The binder covered a mostly helical surface of an adenylate/guanylate cyclase domain-containing protein from Variovorax. Hydrophobic side chains lay there beside polar and charged ones, and the site extended onto a neighboring strand. All structures and outcomes described here were computed, and none was tested by experiment.

Target sequence: MFTDVEGFTAIAESMPADVLMRQLTDYFNLATRVFARHGGVIDKFMGDGIMVLWGAPTDLPDAEYRACAASLELHAEMTELNRRWQAEGLQPFRTRIGMHTGIVIAGVLGSSDRLSYTALGDVINAASRIEGTNKQLGTRTLMSEATFEGLGGRLATRRIEEQIELRGRQTRMVLYELLEVEHQPR

Starting binder, a 121-residue nanobody: QVQLVESGGGLVQAGGSLRLSCAASGFTSIILQVWWYRQAPGKEREWVAAIIIDDGESWYADSVKGRFTISRDNAKNTVYLQMNSLKPEDTAVYYCNVFALDPSFQVNQYWGQGTQVTVSA

Folding the sequences together gives this model.
């Protein structure tokens, strides 16, 4: 999973640095709590983006479902936090999420760092590019077909009808939007 | 210079206690969270506990729940890991990992050198 804040550069230019540092602190701490509750492991922060792993390095049952459930909870918690910020005259953070599922071959014997980083890097790069496609589609949460298949129909999604060429890739991918909480089955 | 100094490791008998410290200095950044990891010989690094510096909320790995307590002293820029009811399985090098938000709005990770904890039967 990869997250970012929509239009973050413009937000950062529009307010005092100490105010933005407080908002980012609250955002990153909220996101960490949500991901940890669902068994996500934060690998790193990348500017305003968060990279989260599900089912690595330790195997995790229902990793795709847990990631999707975490995404829904993050959007719900951010709706509440944004409402408080707007009441204080602060700009809201609109979060975008991209998810991809890939097979990671853990090379544990003396070369794990090289093999793990290479396989993980490709999965992360795909998730990051999927996240970036949200702007073009006007969506907030996108997943690859691989993640959709692992989800197993347990949450409502919408297939993106056109295949999308990801930035910096020549192949087109089928994407699915995770529908928001109000469209989810009870 | 940014520095993380772990201390409080040592040799202890099973059922005993140790308190690890992670002292942070030279940070111009906002420290968001401190996480504890451990690594036993021949094993992968394992997450142990985490604390949010702003409000002190903490959570733990299942293997240490009820035995370990993470706490903070913001005046000293220090985080503690109180380890009670220690078992031989807790034998590892313990690392603190600091997530800090710098003035460029980037979150960086900082790792300490580690402190050895050895629990004898």
């Amino acid at each position: 999973m990869f997250t970012d804040v929509e239009g973050f550069t413009a937000i950062a230019e529009s307010m005092p640095a100490d105010v933005l540092m407080r908002q980012l602190t609250d955002y990153f701490n909220l996101a960490t709590r949500v991901f940890a509750r669902h068994g996500g492991v934060i690998d790193k922060f990348m500017g305003d983006g968060i990279m989260v792993l599900w089912g690595a390095p330790t195997d995790l049952p229902d990793a795709e479902y847990r990631a999707c459930a975490a995404s829904l909870e993050l959007h719900a918690e951010m709706t509440e936090l944004n409402r408080r910020w707007q009441a204080e005259g602060l700009q809201p953070f609109r979060t975008r999420i991209g998810m991809h599922t890939g097979i990671v071959i853990a090379g544990v014997l003396g070369s794990s760092d090289r093999l793990s980083y290479t396989a993980l890097g490709d999965v992360i790069n795909a998730a990051s590019r999927i996240e970036g496609t949200n702007k073009q589609l006007g969506t907030r949460t996108l997943m690859s077909e691989a993640t959709f298949e692992g989800l197993g129909g347990r949450l409502a999604t919408r297939r993106i009808e056109e295949q999308i060429e990801l930035r910096g890739r020549q192949t087109r991918m089928v994407l699915y939007e995770l529908l928001e909480v109000e469209h989810q089955p009870r | 210079q940014v520095q993380l100094v772990e201390s409080g490791g040592g040799l202890v008998q099973a059922g005993g206690s140790l308190r690890l410290s992670c002292a942070a200095s030279g940070f111009t950044s906002i420290i968001l969270q401190v996480w504890w990891y451990r690594q036993a010989p021949g094993k992968e690094r394992e997450w142990v506990a985490a604390i949010i510096i702003d409000d002190g909320e903490s959570w733990y790995a299942d293997s240490v729940k009820g035995r370990f307590t993470i706490s903070r002293d913001n005046a000293k820029n220090t985080v503690y890991l109180q380890m009670n009811s220690l078992k031989p399985e807790d034998t590892a090098v313990y690392y603190c990992n600091v997530f800090a938000l710098d003035p460029s709005f980037q979150v960086n990770q900082y790792w300490g050198q580690g402190t050895q904890v050895t629990v004898s039967a």

Residues are numbered sequentially along each chain, not by an antibody scheme. In the starting model, the binder's CDR3 lay against the target's M21, L24, F28 and F45, CDR1 stretched from target M21 to I42, and CDR2 offered acidic side chains to target R22 and R33. Each variant was built from the best design so far, called the baseline, and compared with it.

The model suggested that D54→E left affinity for the target where it was. In CDR2, D54 had formed a salt bridge with target R22 while sitting near the like-charged target D26. The longer glutamate stayed near D26 and lost the bridge, at no evident cost. The swap was not kept.

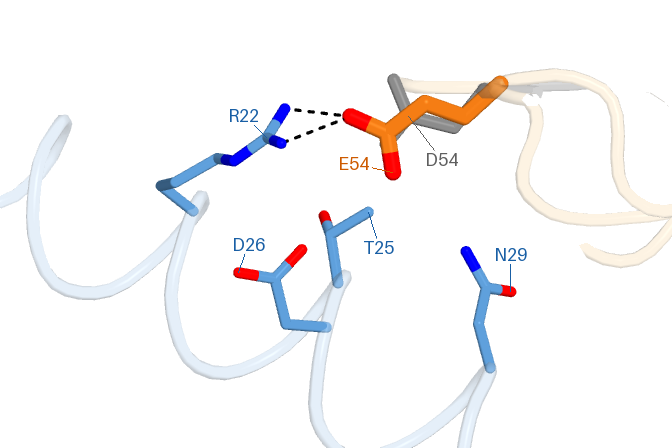
The D54→E swap, with the old side chain in gray, the new one in orange, and target R22, T25, D26 and N29 in blue. Each close-up shows one of several predicted models, with close polar atoms joined by dashes; the discussion ignores those that don't recur across predictions.

Grafting I31→P + D54→E onto the baseline greatly loosened its predicted grip. I31, in CDR1, had made no lasting target contact, yet the variant could not be placed reliably on the target. Since D54→E alone had been neutral, the proline was the likely cause, perhaps because its ring constrained the loop's backbone.

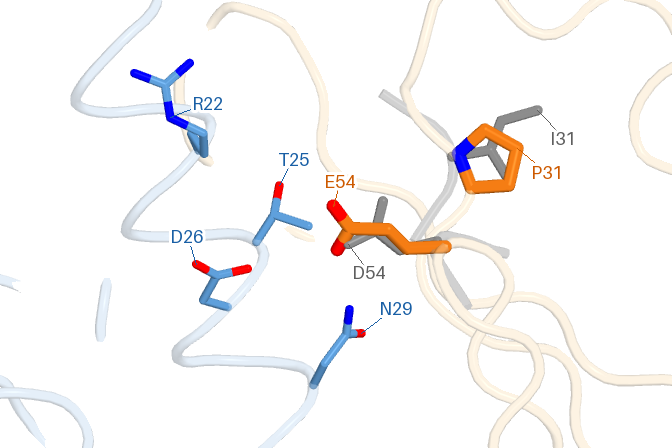
I31→P + D54→E, shown with target R22, T25, D26 and N29.

For Q33→T, the model expected binding to rise sharply. This CDR1 glutamine had hydrogen-bonded to target N29 and T32, whereas threonine only rested against T32. Elsewhere, binder W35 and W47 gained contact with target V41, and binder F99 with target I42. The shorter side chain probably let these aromatic residues settle onto the hydrophobic strand, outweighing the lost hydrogen bonds. This variant became the baseline.

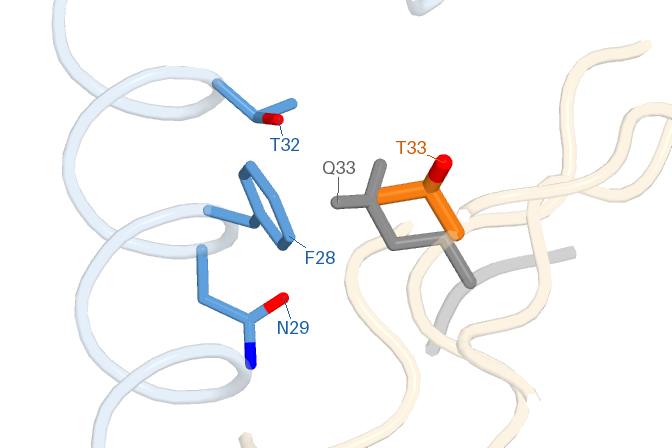
Q33→T beside target F28, N29 and T32.

Carrying D54→E + D55→E, the binder was predicted to bind better than the baseline. E54 kept the salt bridge to target R22, remained near D26 and added a hydrogen bond to N29. Its CDR2 neighbor E55 kept the bridge to target R33 and also lay against that side chain. Glutamate's extra methylene may have improved the reach of both, although D54→E alone had earlier been neutral and D55→E was not tested separately. Both swaps were carried forward.

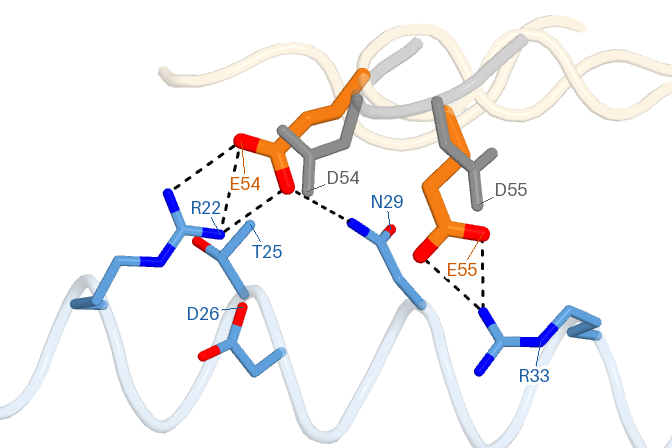
D54→E + D55→E with target R22, T25, D26, N29 and R33.

With W59→M, modelled affinity stayed about where it was. The CDR2 tryptophan had covered target T32 and A36, while the slimmer methionine reached only A36. Binder I52 also lost target T32, but binder Y37 met target V41 and binder E57 formed a salt bridge with target R37. These changes may have offset one another, and W59 was retained.

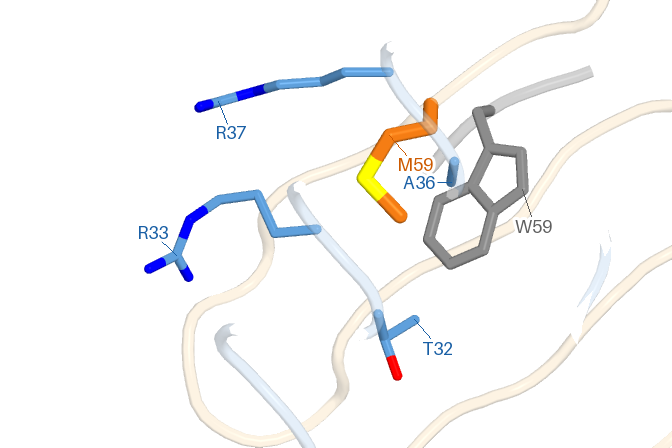
W59→M near target T32, R33, A36 and R37.

Introducing L101→N weakened the predicted grip severely. In CDR3, leucine had nestled against target M21 and L24, and asparagine kept only M21. Binder W59 shifted from target T32 to R33, and binder Q109 regained a hydrogen bond to the backbone of target D43. The loss probably came from placing a polar amide in a hydrophobic patch with little to replace its bonds to water.

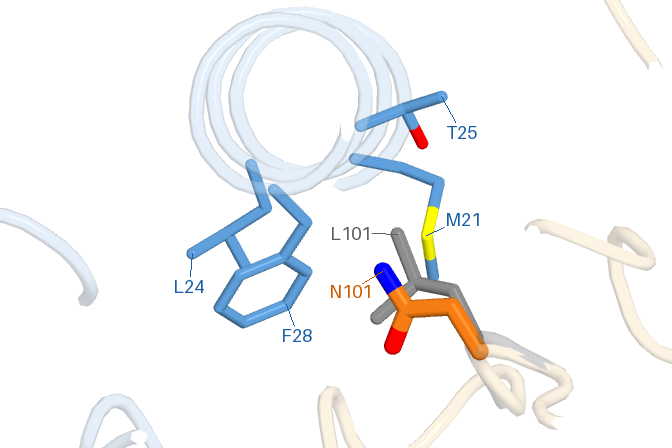
L101→N with target M21, L24, T25 and F28.

For L101→V + P103→L, binding was expected to fall. Valine preserved the hydrophobic character of position 101 but, being shorter, touched target M21 without reaching L24. Position 103, also in CDR3, only grazed M21 as either proline or leucine. Losing L24 echoed the asparagine result, though the effects of the two swaps could not be separated.

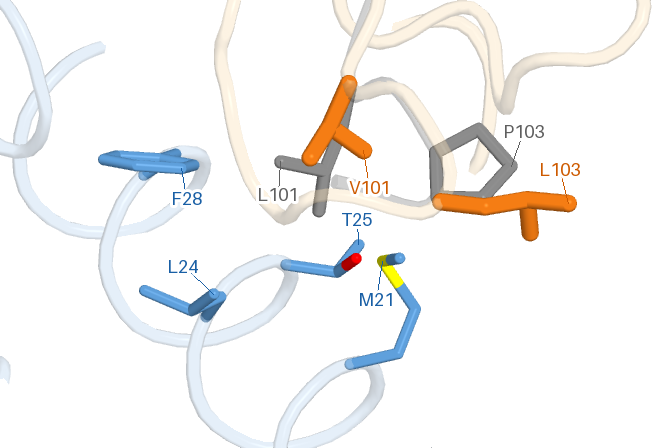
L101→V + P103→L alongside target M21, L24, T25 and F28.

Carrying I30→V, the binder was predicted to bind much like the baseline. The CDR1 isoleucine had leaned on target M21, whereas valine merely brushed M21 and T25. Binder framework residue E44 also came near the like-charged target D113. Close packing at position 30 appeared to matter little, and the baseline was unchanged.

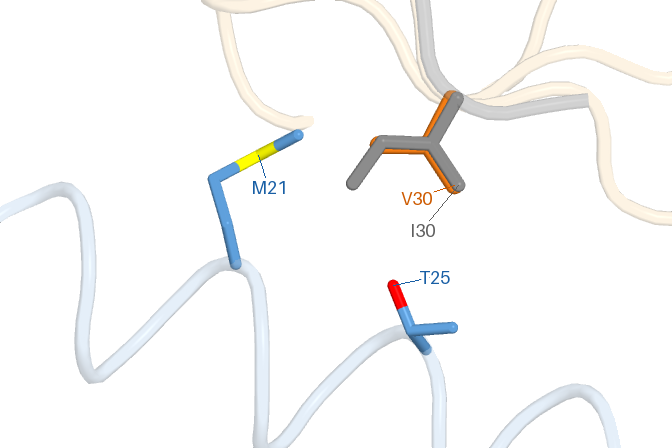
I30→V next to target M21 and T25.

The model suggested that L32→R left affinity far lower than before. This CDR1 leucine had sat against target T25 and F28, and with arginine no dependable bound arrangement emerged. A long, charged side chain was presumably a poor fit for a snug site beside an aromatic ring.

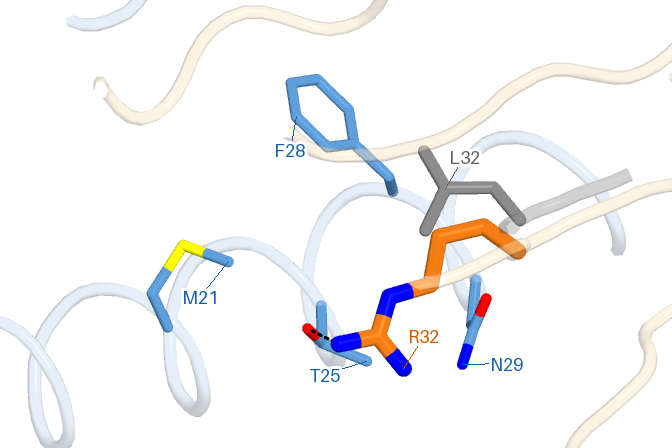
L32→R with target M21, T25, F28 and N29.

Grafting E54→H onto the baseline loosened its computed grip. Glutamate had supplied a salt bridge to target R22 and a hydrogen bond to N29, while histidine made no persistent contact. Binder F99 also lost touch with target K44. Removing the negative charge near target D26 apparently did not repay those losses.

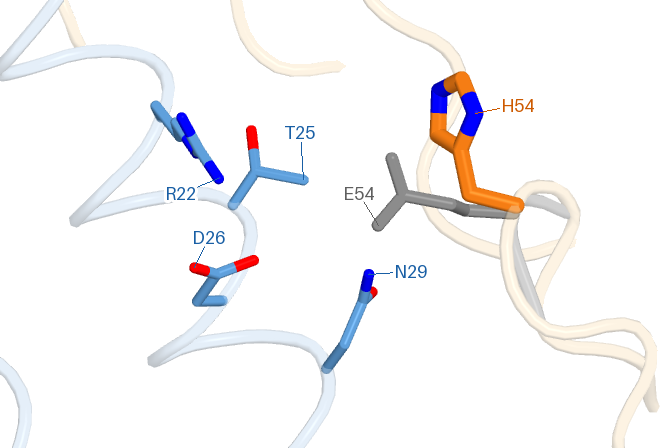
E54→H near target R22, T25, D26 and N29.

For T33→I + I52→P, the model expected binding to fall steeply. In the baseline, binder T33 only skimmed target T32, while I52 in CDR2 lay across target N29, T32 and R33. The variant had no trustworthy placement. Added bulk at position 33 or a backbone distorted by proline could each have been responsible.

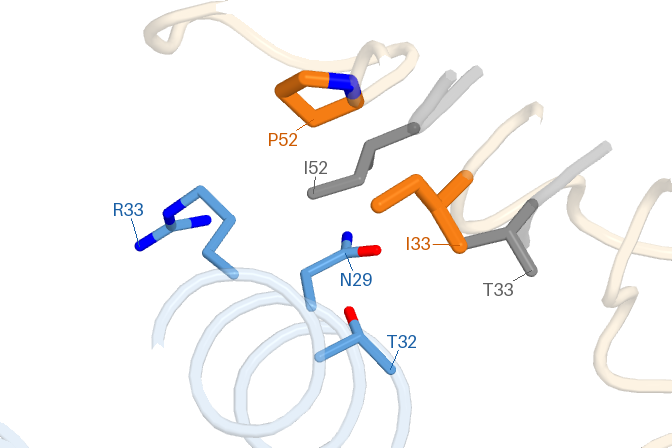
T33→I + I52→P with target N29, T32 and R33.

With V34→A + E54→D, the binder was predicted to bind worse than the baseline. Neither residue at CDR1 position 34 engaged the target consistently. Aspartate at 54 lost the bridge to target R22 and the hydrogen bond to N29, which it now only grazed. Shorter reach was a possible cause, but aspartate had bridged to R22 in earlier designs, and alanine might also have disturbed the nanobody's own packing.

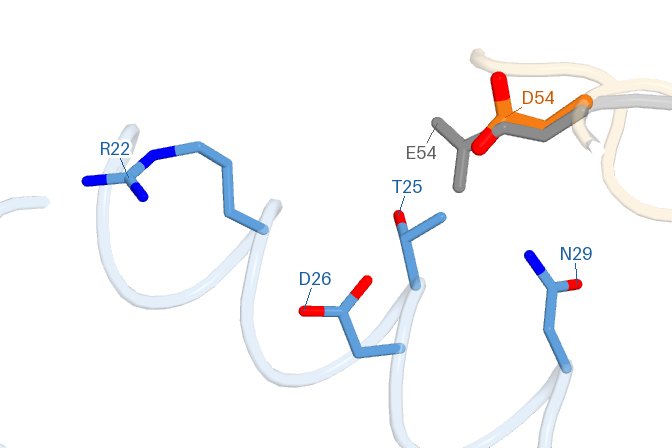
The E54→D swap beside target R22, T25, D26 and N29.

The reversal T33→Q left modelled affinity far lower. Where threonine had made only glancing contact with target T32, glutamine pressed against it and formed a hydrogen bond. However, binder W35 and W47 lost target V41, and binder I52 lost target T32. This mirrored the Q33→T result and supported the inference that glutamine held neighboring hydrophobic surfaces apart.

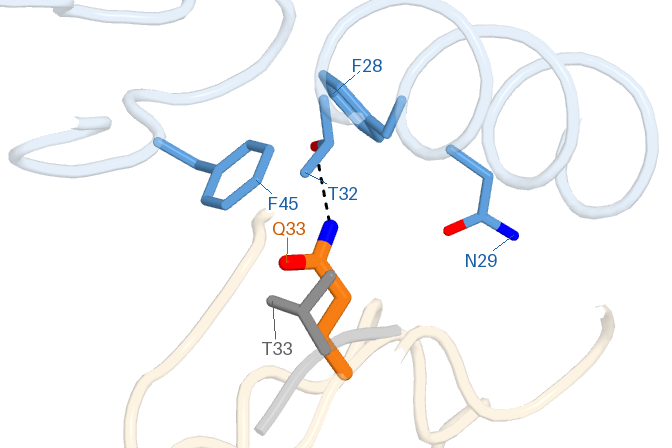
T33→Q with target F28, N29, T32 and F45.

Adding I52→Y + F99→L to the baseline greatly weakened its predicted hold. Binder I52 had contacted N29, T32 and R33 on the target helix, and F99 in CDR3 had covered I42, K44 and F45 on the target strand. The model could not position the variant with confidence. Crowding at the helix and reduced coverage of the strand were both plausible, but neither was isolated.

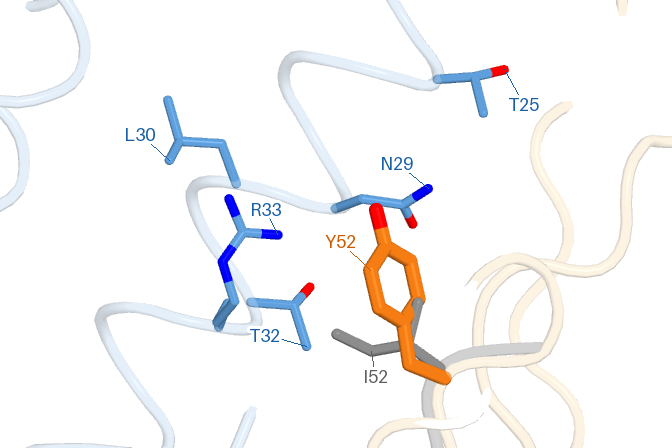
I52→Y, with the variant laid onto the earlier design's pose, shown with target T25, N29, L30, T32 and R33.

For I52→F, binding was expected to drop sharply. Phenylalanine met the same target residues as isoleucine, namely N29, T32 and R33, so the local contacts did not explain the result. Binder W35 did lose target V41, suggesting that the bulkier ring disturbed the fit elsewhere.

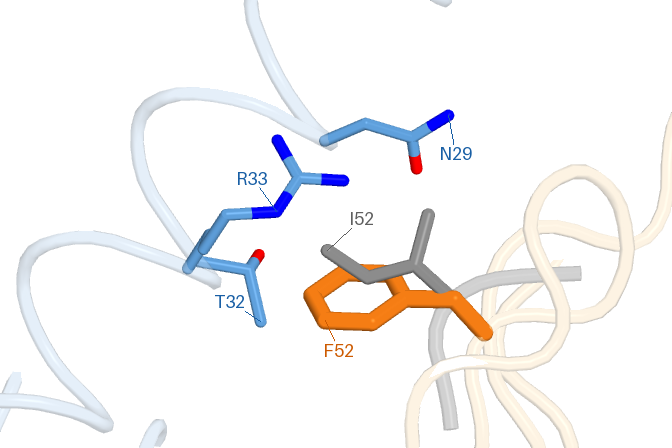
I52→F against target N29, T32 and R33.

The best design overall carried Q33→T + D54→E + D55→E. It was predicted to bind far better than the starting nanobody, and its interface was modelled with confidence.

Final sequence: QVQLVESGGGLVQAGGSLRLSCAASGFTSIILTVWWYRQAPGKEREWVAAIIIEEGESWYADSVKGRFTISRDNAKNTVYLQMNSLKPEDTAVYYCNVFALDPSFQVNQYWGQGTQVTVSA

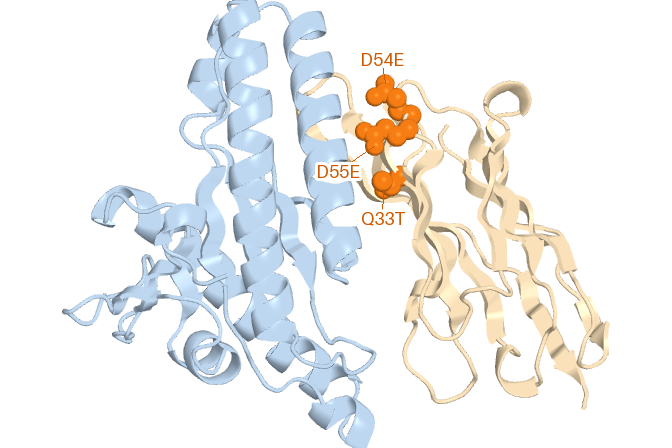
The whole final complex, with the target in pale blue, the binder in pale orange and the side chains that differ from the start as orange spheres.

Overall, the predictions favored hydrophobic coverage of the target's M21, L24 and F28, with leucines at binder positions 32 and 101. Binder F105 and V107 shared this patch but were never varied. On the strand, the favored arrangement brought binder W35, W47 and F99 against the target's V41 to F45 stretch. That fit appeared to depend on compact side chains facing the helix around target T32, namely threonine at binder position 33 and isoleucine at 52. At the charged edge, paired glutamates at binder positions 54 and 55 were favored opposite target R22 and R33, while positions 30 and 59 tolerated the smaller hydrophobic residues tried.

The predictions disfavored arginine at binder position 32, asparagine at 101, histidine at 54, glutamine at 33 and an aromatic ring at 52. Proline at 31 or 52 and valine at 101 were also suspect, though each was tested only alongside another swap. On this surface, the models favored a close hydrophobic fit, even at the price of local hydrogen bonds.